# Designing an antibody Fv against a Saprospirales endonuclease domain

This site asks a binder to deal with hydrophobic and charged surface at once. The target, an endonuclease domain-containing protein from Saprospirales, presents helices, strands and loops in which aromatic and aliphatic side chains lie among many acidic ones. Covering nonpolar surface releases water favorably, whereas burying a charge without a partner is costly.

Target sequence: MSYKTVLELARWMRTNPTPAEQIFWSKVRNKKFYGLKFYRQYIIEHSNILGSKSFFISDFYCHQGKTIIEIDGDIHHYQMEYDQLREERLIEMEYNILRFENDLVLNNWNAVESELKRKLLL

Starting Fv: VH: QVQLLESGGGLVQPGRSLRLSCAASGFTLSNYYMHWVRQPPGKGLEWVSGSSPGGSSTVYADSVKGRFTISRDSAKNSLHLQMNSLRVEDTALYYCAKVDLKFVLGVGKHHAFGIWGQGTMVTVSS VL: AIRMTQSPSSLSASVGDRVTITCRASQSIFDFLNWYQQKPGKAPNLLIYAADKLQSGVPSRFSGSGSGTDFTLTISSLQPEDFATYYCQQGIRDSTTFGGGTKVEIK

Backbone model:
Amino acid sequence: MSYKTVLELARWMRTNPTPAEQIFWSKVRNKKFYGLKFYRQYIIEHSNILGSKSFFISDFYCHQGKTIIEIDGDIHHYQMEYDQLREERLIEMEYNILRFENDLVLNNWNAVESELKRKLLL
Amino acid sequence: QVQLLESGGGLVQPGRSLRLSCAASGFTLSNYYMHWVRQPPGKGLEWVSGSSPGGSSTVYADSVKGRFTISRDSAKNSLHLQMNSLRVEDTALYYCAKVDLKFVLGVGKHHAFGIWGQGTMVTVSS
Amino acid sequence: AIRMTQSPSSLSASVGDRVTITCRASQSIFDFLNWYQQKPGKAPNLLIYAADKLQSGVPSRFSGSGSGTDFTLTISSLQPEDFATYYCQQGIRDSTTFGGGTKVEIK
């Protein structure tokens, strides 16, 4: 997939958020979360093998702590069906990955906020 | 062996309710996106509803929104569909389907239905 | 909702024929398009995912192509066991839609 197509997909995802993504964004947009800037549907080039580039689109990203935030945090439950190489590449690039379940974002923002503070402000 | 087994179908009158069940074996159902898909006799497949892992996010086709509720029972490893205010148009074979998430070009999640049950028949008739 | 228009609705073909089925989305779905086969009295089976990727265990005579809005399923040499109905489905998010189906009858 070309970078142009990846960019178009990321734009589509920003205009078609899940309910949990809407809630998360509503809490962190415009530096509302302790002055930190969050990006949504953030594009990361995670490999370039002989000019063949591969990308990842994170749900959210914060430069503080080089932190990727994934909502629908079932990656542990999906290990048998997912491309584990993608996650390994991101860890090798020194990204921190923070995962939240949809339920937590939808129904218990205080728990999400506490974990974000612990990860991003300490 | 991974299997899905639907139950709870039957003959009901318009305006009444039914509750469908889908029992999963060979995997932990709460770890996967799960959907209901229906097929009216002699017609094509129609998506009905989907549920995220753990059940925290649900989506519905416009034709059933407000009448149908998808839910999970983690203790029974089962998916459910509560169908209220049933109409003749809801007559169909109802399938339970498990999503096999696929990465399209390494950049996104892709909902493909890799495992299906045999279906349970719902007939809505006066 | 993203509408999926599938054509033809039915066709008749002989064993050995090349069969082509098309699917059109009402807006770009990138490569998030799946193909299913359904035999009478059976649940659907996944054939192709992500427009052109063959599901494990599916014969190589099946192939998919396209991206964006226009997609094609091809059976290069129709076999007796390919007598079935074929569906496309967009899977770009957790809300999805199916095409109307194409019934393939063997003469």

All structures and binding effects here are model predictions, and experiments might show something different. Binder residues carry the prefix H: for the heavy chain or L: for the light chain, and target residues have no prefix. Numbering runs sequentially along each chain and follows no antibody scheme. Each candidate is made from, and compared with, the incumbent, the best design so far.

## CDR-H3 and the light chain's face on the N-terminal helix

With H:Leu101 changed to Tyr, predicted affinity stays about level with that of the starting design. The leucine, in CDR-H3, only grazes Glu81, and the tyrosine only grazes Gln79 and Met80. A close approach between the like charges of H:Asp100 and Glu81 disappears, to no evident benefit. The starting design remains the incumbent.

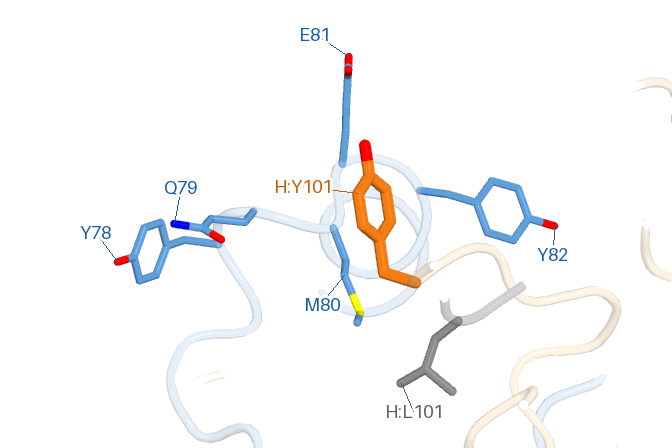
H:Leu101 to Tyr, with the old side chain in gray, the new one in orange and target residues Tyr78 through Tyr82 in blue. Each close-up shows one of several predicted models, with close polar atoms joined by dashes; the text follows the consensus of the predictions, so the two can differ.

The binder with L:Phe30 changed to Trp is predicted to bind more avidly than the incumbent. In CDR-L1, the phenylalanine lies against Thr5, Glu8, Leu9 and Trp12 of the target's N-terminal helix. Tryptophan keeps Glu8, Leu9 and Trp12, and its broader ring plausibly covers that face better. CDR-H3 gains contacts too: H:Leu105 reaches Leu9, H:Val107 reaches Met13, and H:Lys109 forms a salt bridge with Glu21, while H:Asp100 no longer sits close to Glu81. This candidate becomes the incumbent.

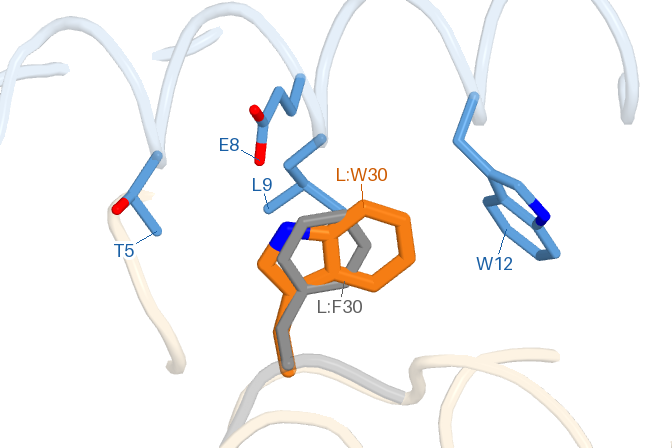
L:Phe30 to Trp beside Thr5, Glu8, Leu9 and Trp12.

## CDR-H1 and CDR-H2

Changing H:Asn31 to Gly leaves computed affinity essentially unchanged. The CDR-H1 asparagine rests on His77 in a target loop, whereas glycine merely brushes His76. Elsewhere, L:Trp30 gains a hydrogen bond to the Thr5 backbone. Either the His77 contact is worth little or its loss is offset, and the change is not kept.

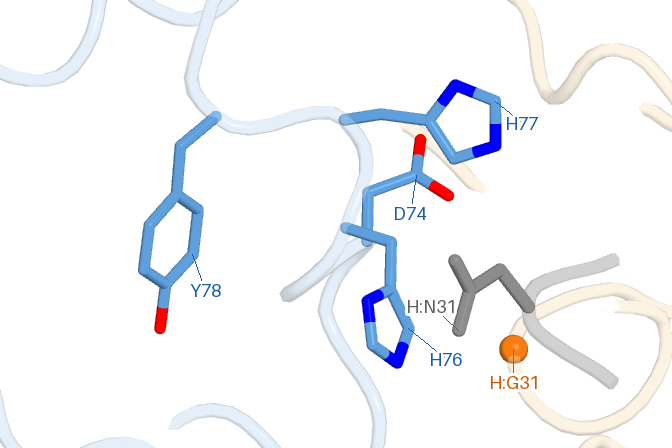
H:Asn31 to Gly, shown with Asp74, His76, His77 and Tyr78.

Were H:Ser57 changed to Thr, the expected result would be no real change in binding. This CDR-H2 serine skims Pro19 and Leu106, and threonine skims only Leu106. The added methyl group apparently finds little to bury, and the incumbent stands.

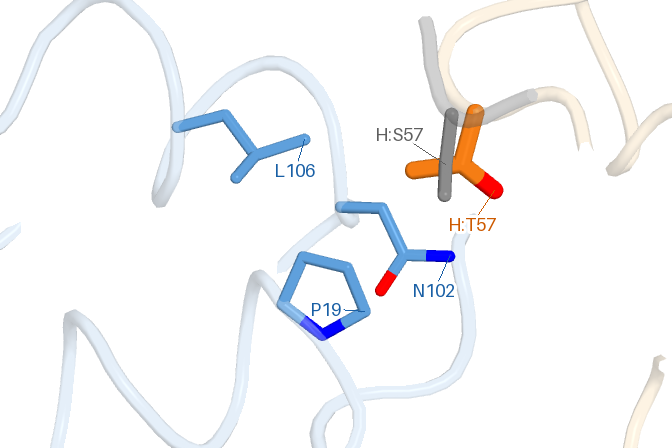
H:Ser57 to Thr, shown with Pro19, Asn102 and Leu106.

## The CDR-H3 tip and the target's strands

One would expect the candidate combining H:Pro53 to Gly, H:Phe103 to Met and H:Val107 to Lys to bind more tightly than the incumbent. H:Lys107 preserves the valine's packing against Met13 and Ile57, and adds hydrogen bonds to Gln41 and the Ile57 backbone, plus a salt bridge with Asp59. A hydrocarbon stem ending in an amine seems well suited to a nonpolar patch with an acidic rim.

H:Met103 keeps Arg86 but gives up the phenylalanine's contacts with Gln79, Tyr82 and Asp83. H:Gly53 lightly touches Asp74 and Asp103 where proline had no steady partner, and H:Leu101 now meets Asp74. No single change can take the credit, and all three are carried forward.

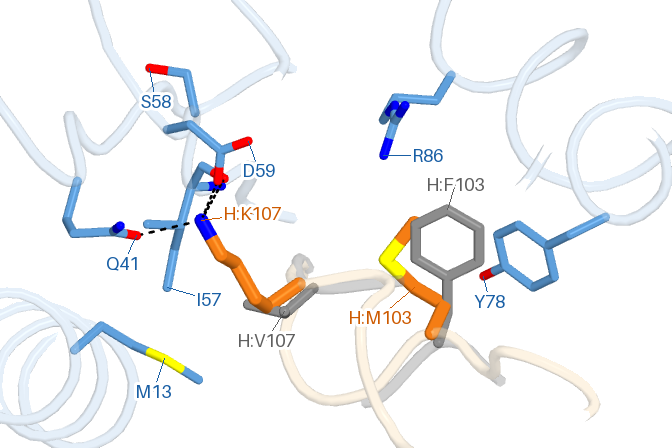
H:Val107 to Lys and H:Phe103 to Met, shown with Met13, Gln41, Ile57, Asp59 and Arg86.

With H:Tyr32 changed to Val, H:Gly106 to Trp and H:Lys109 to Arg, predicted affinity falls far below the incumbent's. H:Val32 loses the tyrosine's contact with His77. H:Trp106 trades the glycine's backbone-to-backbone hydrogen bond with Ile57 for packing against Met1 and Leu9, but H:Leu105 loses those same partners. H:Arg109 retains the salt bridges to Glu21 and Asp59 without the lysine's bond to the Ile71 backbone. Although H:Met103 picks up Asp83, the loop appears to sacrifice hydrogen bonds for little new packing. The set is dropped.

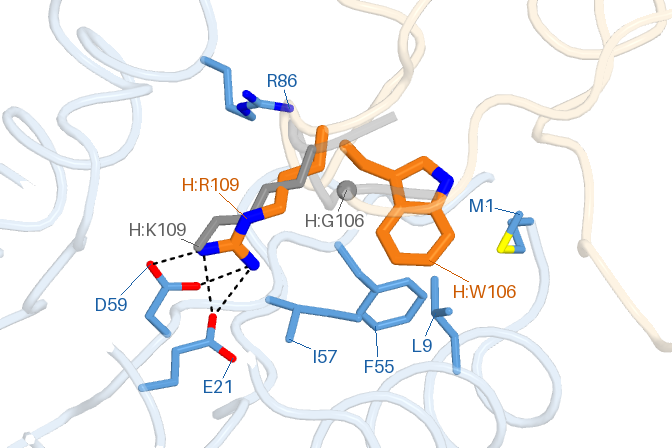
H:Lys109 to Arg and H:Gly106 to Trp, shown with Met1, Leu9, Glu21, Ile57 and Asp59.

The binder with H:Tyr32 changed to Leu, H:Leu105 to Asp and L:Gln27 to Met is predicted to bind more avidly than the incumbent. The pose shifts, and H:Leu32 sits against Asp74 where tyrosine met His77. H:Asp105 gives up the leucine's packing against Met1 and Leu9, and its backbone hydrogen-bonds to Tyr82. L:Met27 settles onto Trp12, which glutamine hardly reached, a pairing that fits methionine's liking for aromatic rings.

In the new pose, H:Lys109 gains a salt bridge with Asp72. H:Lys107 gains Met1 but loses its polar links to Gln41, Ile57 and Asp59, so these seem dispensable. The benefit cannot be traced to any one change, and the whole set enters the incumbent.

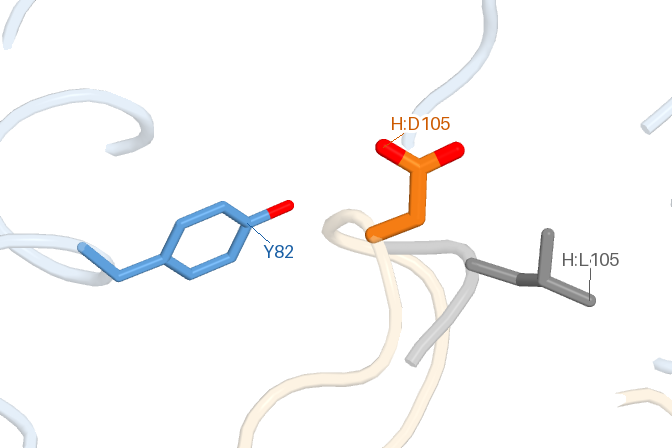
H:Leu105 to Asp near Tyr82, with the old binder laid onto the new pose.

Changing H:Gly106 to Ser lowers computed affinity. The glycine backbone hydrogen-bonds to the Ile57 backbone and to Tyr82. Serine loses these bonds and pairs with the Phe55 backbone instead, which suggests that the loop slips along the strand. A new bond from H:Asp105 to His46 does not appear to compensate, and glycine stays.

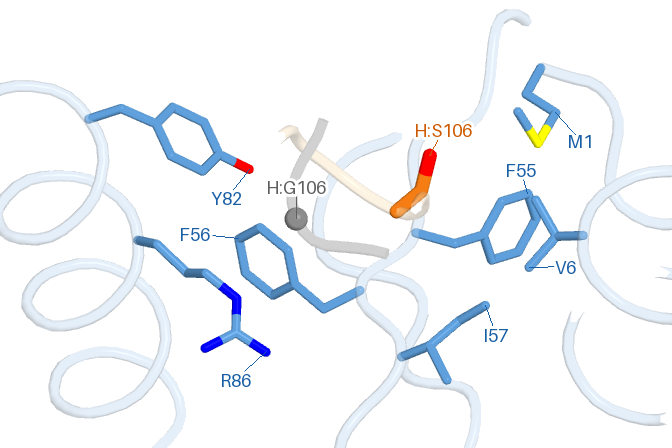
H:Gly106 to Ser, shown with Phe55, Phe56, Ile57 and Tyr82.

Were H:Gly106 changed to Ala, the expected result would be weaker binding. Alanine keeps the backbone bond with Ile57 and adds another with Phe55, though the Tyr82 bond goes. Losing the Ile57 bond therefore cannot explain both this result and the serine one. The shared loss of Tyr82 may matter, or the loop may need the close approach and backbone freedom that glycine allows. The incumbent is unchanged.

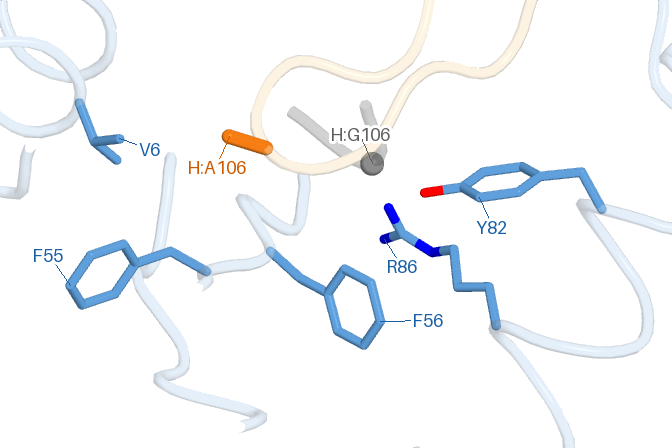
H:Gly106 to Ala, shown with Val6, Phe55, Phe56, Tyr82 and Arg86.

One would expect the candidate combining H:Leu101 to Asn, H:Gly106 to Val and L:Ile92 to Phe to bind far more weakly than the incumbent. Beforehand, the H:Leu101 backbone bonds to Gln79, H:Gly106 bonds to Ile57 and Tyr82, and L:Ile92 lies against Trp12. The candidate cannot be placed reliably on the target, so it offers no contacts to interpret. Branched valine is a reasonable suspect given the serine and alanine results, but the other changes may contribute. None is kept.

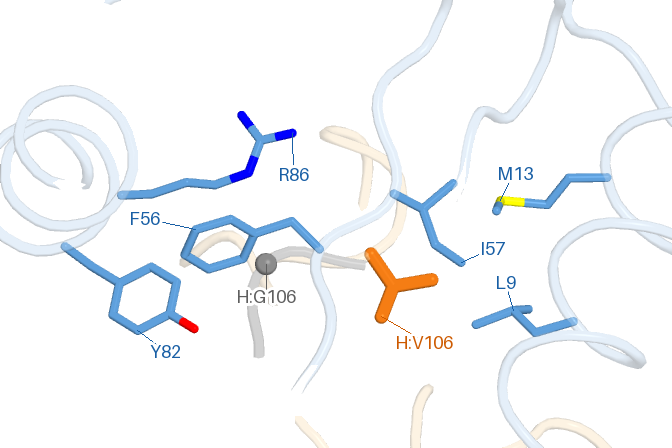
H:Gly106 to Val, with the candidate laid onto the earlier design's pose near Phe56, Ile57, Tyr82 and Arg86.

## CDR-L3

With L:Asp94 changed to Glu, predicted affinity improves over the incumbent's. Aspartate makes only glancing contact with Pro19, and the longer glutamate, which has the same charge, has no steady target partner. The contacts do not explain the gain. The change is carried forward.

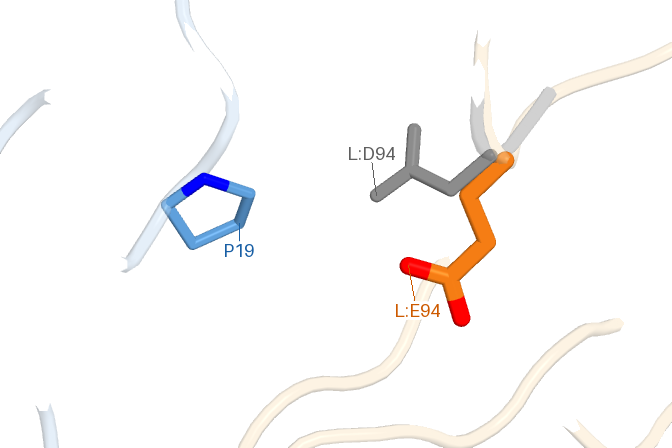
L:Asp94 to Glu, shown with Pro19.

## CDR-H3 and the acidic surface

Changing H:Asp105 to Ala, H:Lys109 to Gly and L:Asp31 to Tyr sharply lowers computed affinity. H:Lys109 forms a salt bridge with Asp59, bonds to the Ile71 backbone and lies along Tyr78, and glycine does none of this. H:Ala105 and L:Tyr31 both pack against Met1, whereas H:Asp105 only brushed Phe55 and Phe56, and L:Asp31 only brushed Met1.

The pose also shifts. H:Lys107 exchanges Met1 and Val6 for Met13 and Gln41, and H:Asn31 leaves Asp103 as H:Ser56 bonds to it. Removing a well-paired positive charge is a plausible cause of the drop, though it is not tested alone. The incumbent stands.

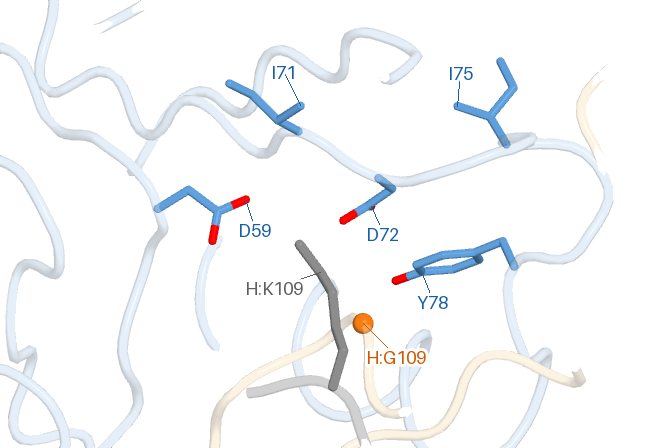
H:Lys109 to Gly, shown with Asp59, Ile71, Asp72, Ile75 and Tyr78.

Were H:Met103 changed to Lys, the expected result would be much the same binding. Methionine rests against Arg86, while lysine turns to Phe56, bonds to the Ile57 backbone and forms a salt bridge with Glu70. The cost of stripping water from the charges may cancel what these contacts offer. Methionine stays.

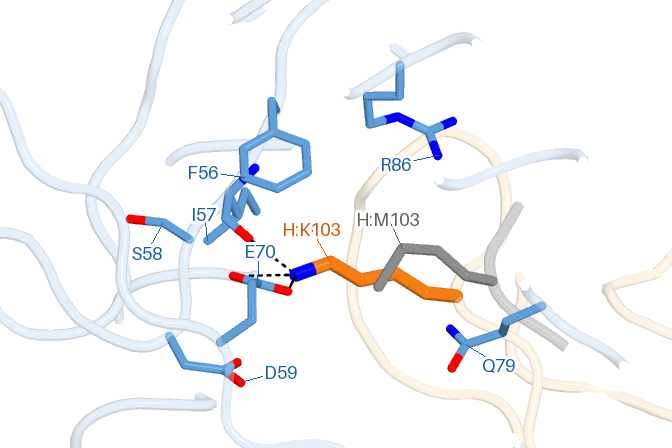
H:Met103 to Lys, shown with Phe56, Ile57, Glu70 and Arg86.

One would expect the candidate combining H:Met103 to Glu, H:Lys107 to Val and H:Lys109 to Phe to bind much more weakly than the incumbent. H:Glu103 turns the Arg86 contact into a salt bridge, meets Tyr82 and bonds through its backbone to Gln79, but it sits close to the like charge of Asp83. H:Val107 keeps Met1 and Ile57 and adds Leu9, while losing Val6 and both the packing and the backbone bond at Phe55. H:Phe109 rests on Ile75 in place of the lysine's links to Asp59, Ile71 and Tyr78. Removing the lysines while adding an acid probably leaves the loop mismatched to this acidic surface. The set is dropped.

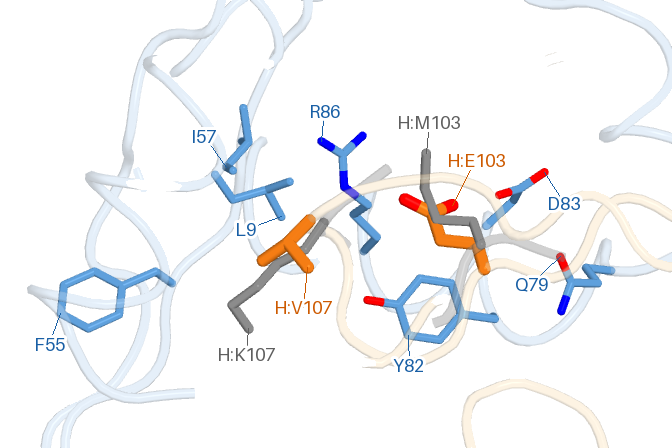
H:Lys107 to Val and H:Met103 to Glu, shown with Leu9, Phe55, Ile57, Tyr82, Asp83 and Arg86.

Compared with the incumbent, one would expect the H:Leu101 to Trp candidate to bind far less tightly. Leucine now packs against Asp74 and Tyr78, whereas tryptophan lies on Asp72 and Gly73. H:Lys107 loses its packing against Phe55, and L:Asp31 gains Met1. Tyrosine was tolerated here when this position hardly reached the target, so the likely problem is a still larger ring in what has become a closer fit. Leucine stays.

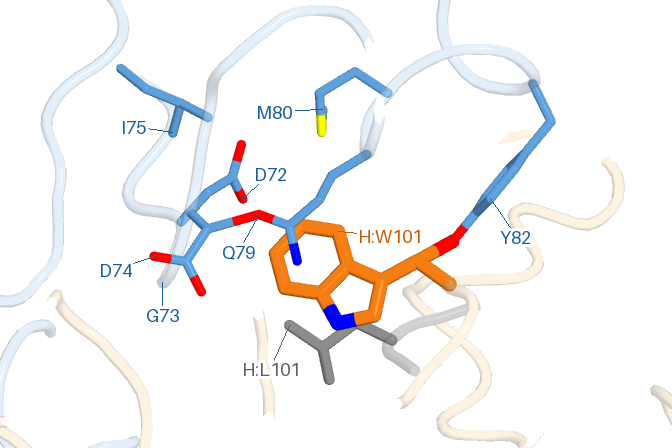
H:Leu101 to Trp, shown with Asp72, Gly73, Asp74 and Ile75.

## The heavy chain at the C-terminal helix

With H:Asn31 changed to Asp, H:Ser56 to Ile and H:Gly106 to Asn, predicted affinity is greatly diminished. H:Asp31 packs against Asn102 and Asp103 and bonds to their backbones, but the asparagine's hydrogen bond to Glu101 becomes a meeting of like charges. H:Ile56 swaps the serine's hydrogen bond to Asn107 for packing against Leu106 and Asn107, and H:Ser57 gains Pro19.

In CDR-H3, H:Asn106 touches Met1 and loses the backbone pairing with Ile57. H:Met103 leaves Arg86, and H:Lys107 gains Leu9 but loses Val6 and its bond to Phe55. Charge repulsion and a disturbed loop could both contribute, and the changes are discarded.

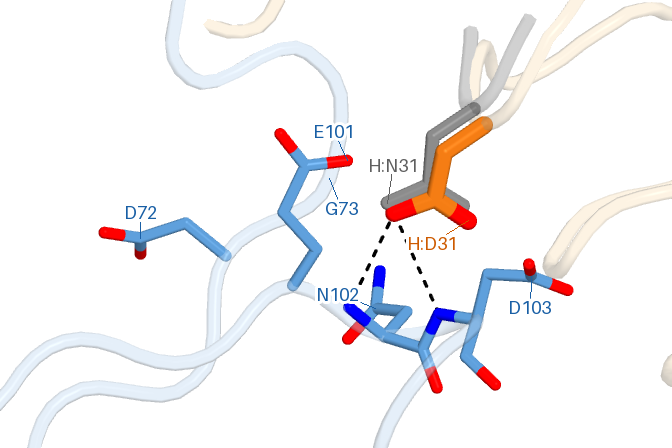
H:Asn31 to Asp, shown with Glu101, Asn102 and Asp103.

## CDR-L1 at the N-terminal helix

The binder with L:Trp30 changed to Lys is predicted to bind far less avidly than the incumbent. Tryptophan covers Glu8, Leu9 and Trp12 and hydrogen-bonds to the Thr5 backbone. Lysine could in principle pair with Glu8, but no dependable binding arrangement emerges. Together with the earlier phenylalanine comparison, this suggests that the helix rewards broad aromatic surface more than opposite charge. Tryptophan stays.

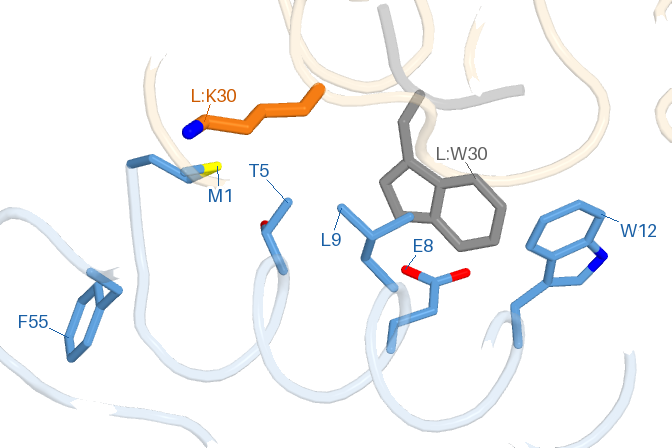
L:Trp30 to Lys, shown with Thr5, Glu8, Leu9 and Trp12.

## The whole interface

The best design overall is the incumbent established by L:Asp94 to Glu, and it is predicted to bind far better than the starting Fv. It also carries L:Gln27 to Met, L:Phe30 to Trp, H:Tyr32 to Leu, H:Pro53 to Gly, H:Phe103 to Met, H:Leu105 to Asp and H:Val107 to Lys.

Final Fv: VH: QVQLLESGGGLVQPGRSLRLSCAASGFTLSNLYMHWVRQPPGKGLEWVSGSSGGGSSTVYADSVKGRFTISRDSAKNSLHLQMNSLRVEDTALYYCAKVDLKMVDGKGKHHAFGIWGQGTMVTVSS VL: AIRMTQSPSSLSASVGDRVTITCRASMSIWDFLNWYQQKPGKAPNLLIYAADKLQSGVPSRFSGSGSGTDFTLTISSLQPEDFATYYCQQGIRESTTFGGGTKVEIK

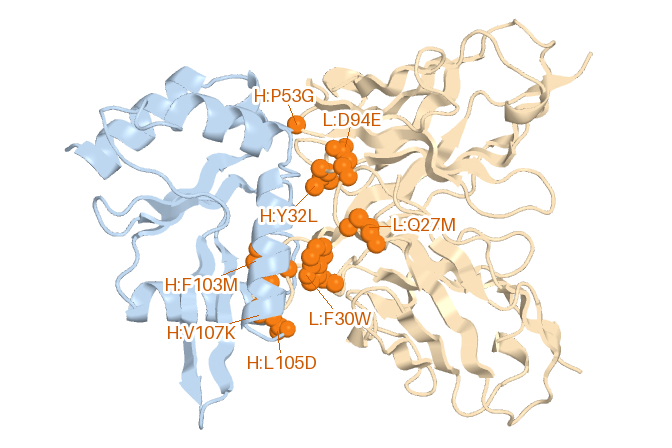
The final complex, with the target in pale blue, the binder in pale orange and the side chains that differ from the start as orange spheres.

On the light chain, the predictions favor aromatic and nonpolar cover for the N-terminal helix. L:Trp30 has the most direct support, with L:Phe32 against Leu9 and both L:Met27 and L:Ile92 against Trp12. L:Arg93 joins this patch to Glu21 through a salt bridge. L:Glu94 is preferred to aspartate for reasons that remain unclear.

In CDR-H3, the predictions favor H:Gly106 against the Ile57 backbone and a medium-sized nonpolar residue, H:Leu101, by Asp74 and Tyr78. They also favor long, positive side chains, with H:Lys107 at Phe55 and Ile57 and H:Lys109 at Asp59, although that evidence comes only from combined changes. H:Met103 can give way to lysine. In the other heavy-chain loops, H:Leu32 packs against Asp74, while H:Asn31, H:Tyr33 and H:Ser56 offer uncharged hydrogen-bonding groups to Glu101, Asn102 and Asn107.

The predictions argue against adding a side chain at H:Gly106, enlarging H:Leu101 to tryptophan or exchanging L:Trp30 for lysine. With less certainty, they also disfavor removing the lysines H:Lys107 and H:Lys109, or placing new acids beside the target's Asp83 and Glu101.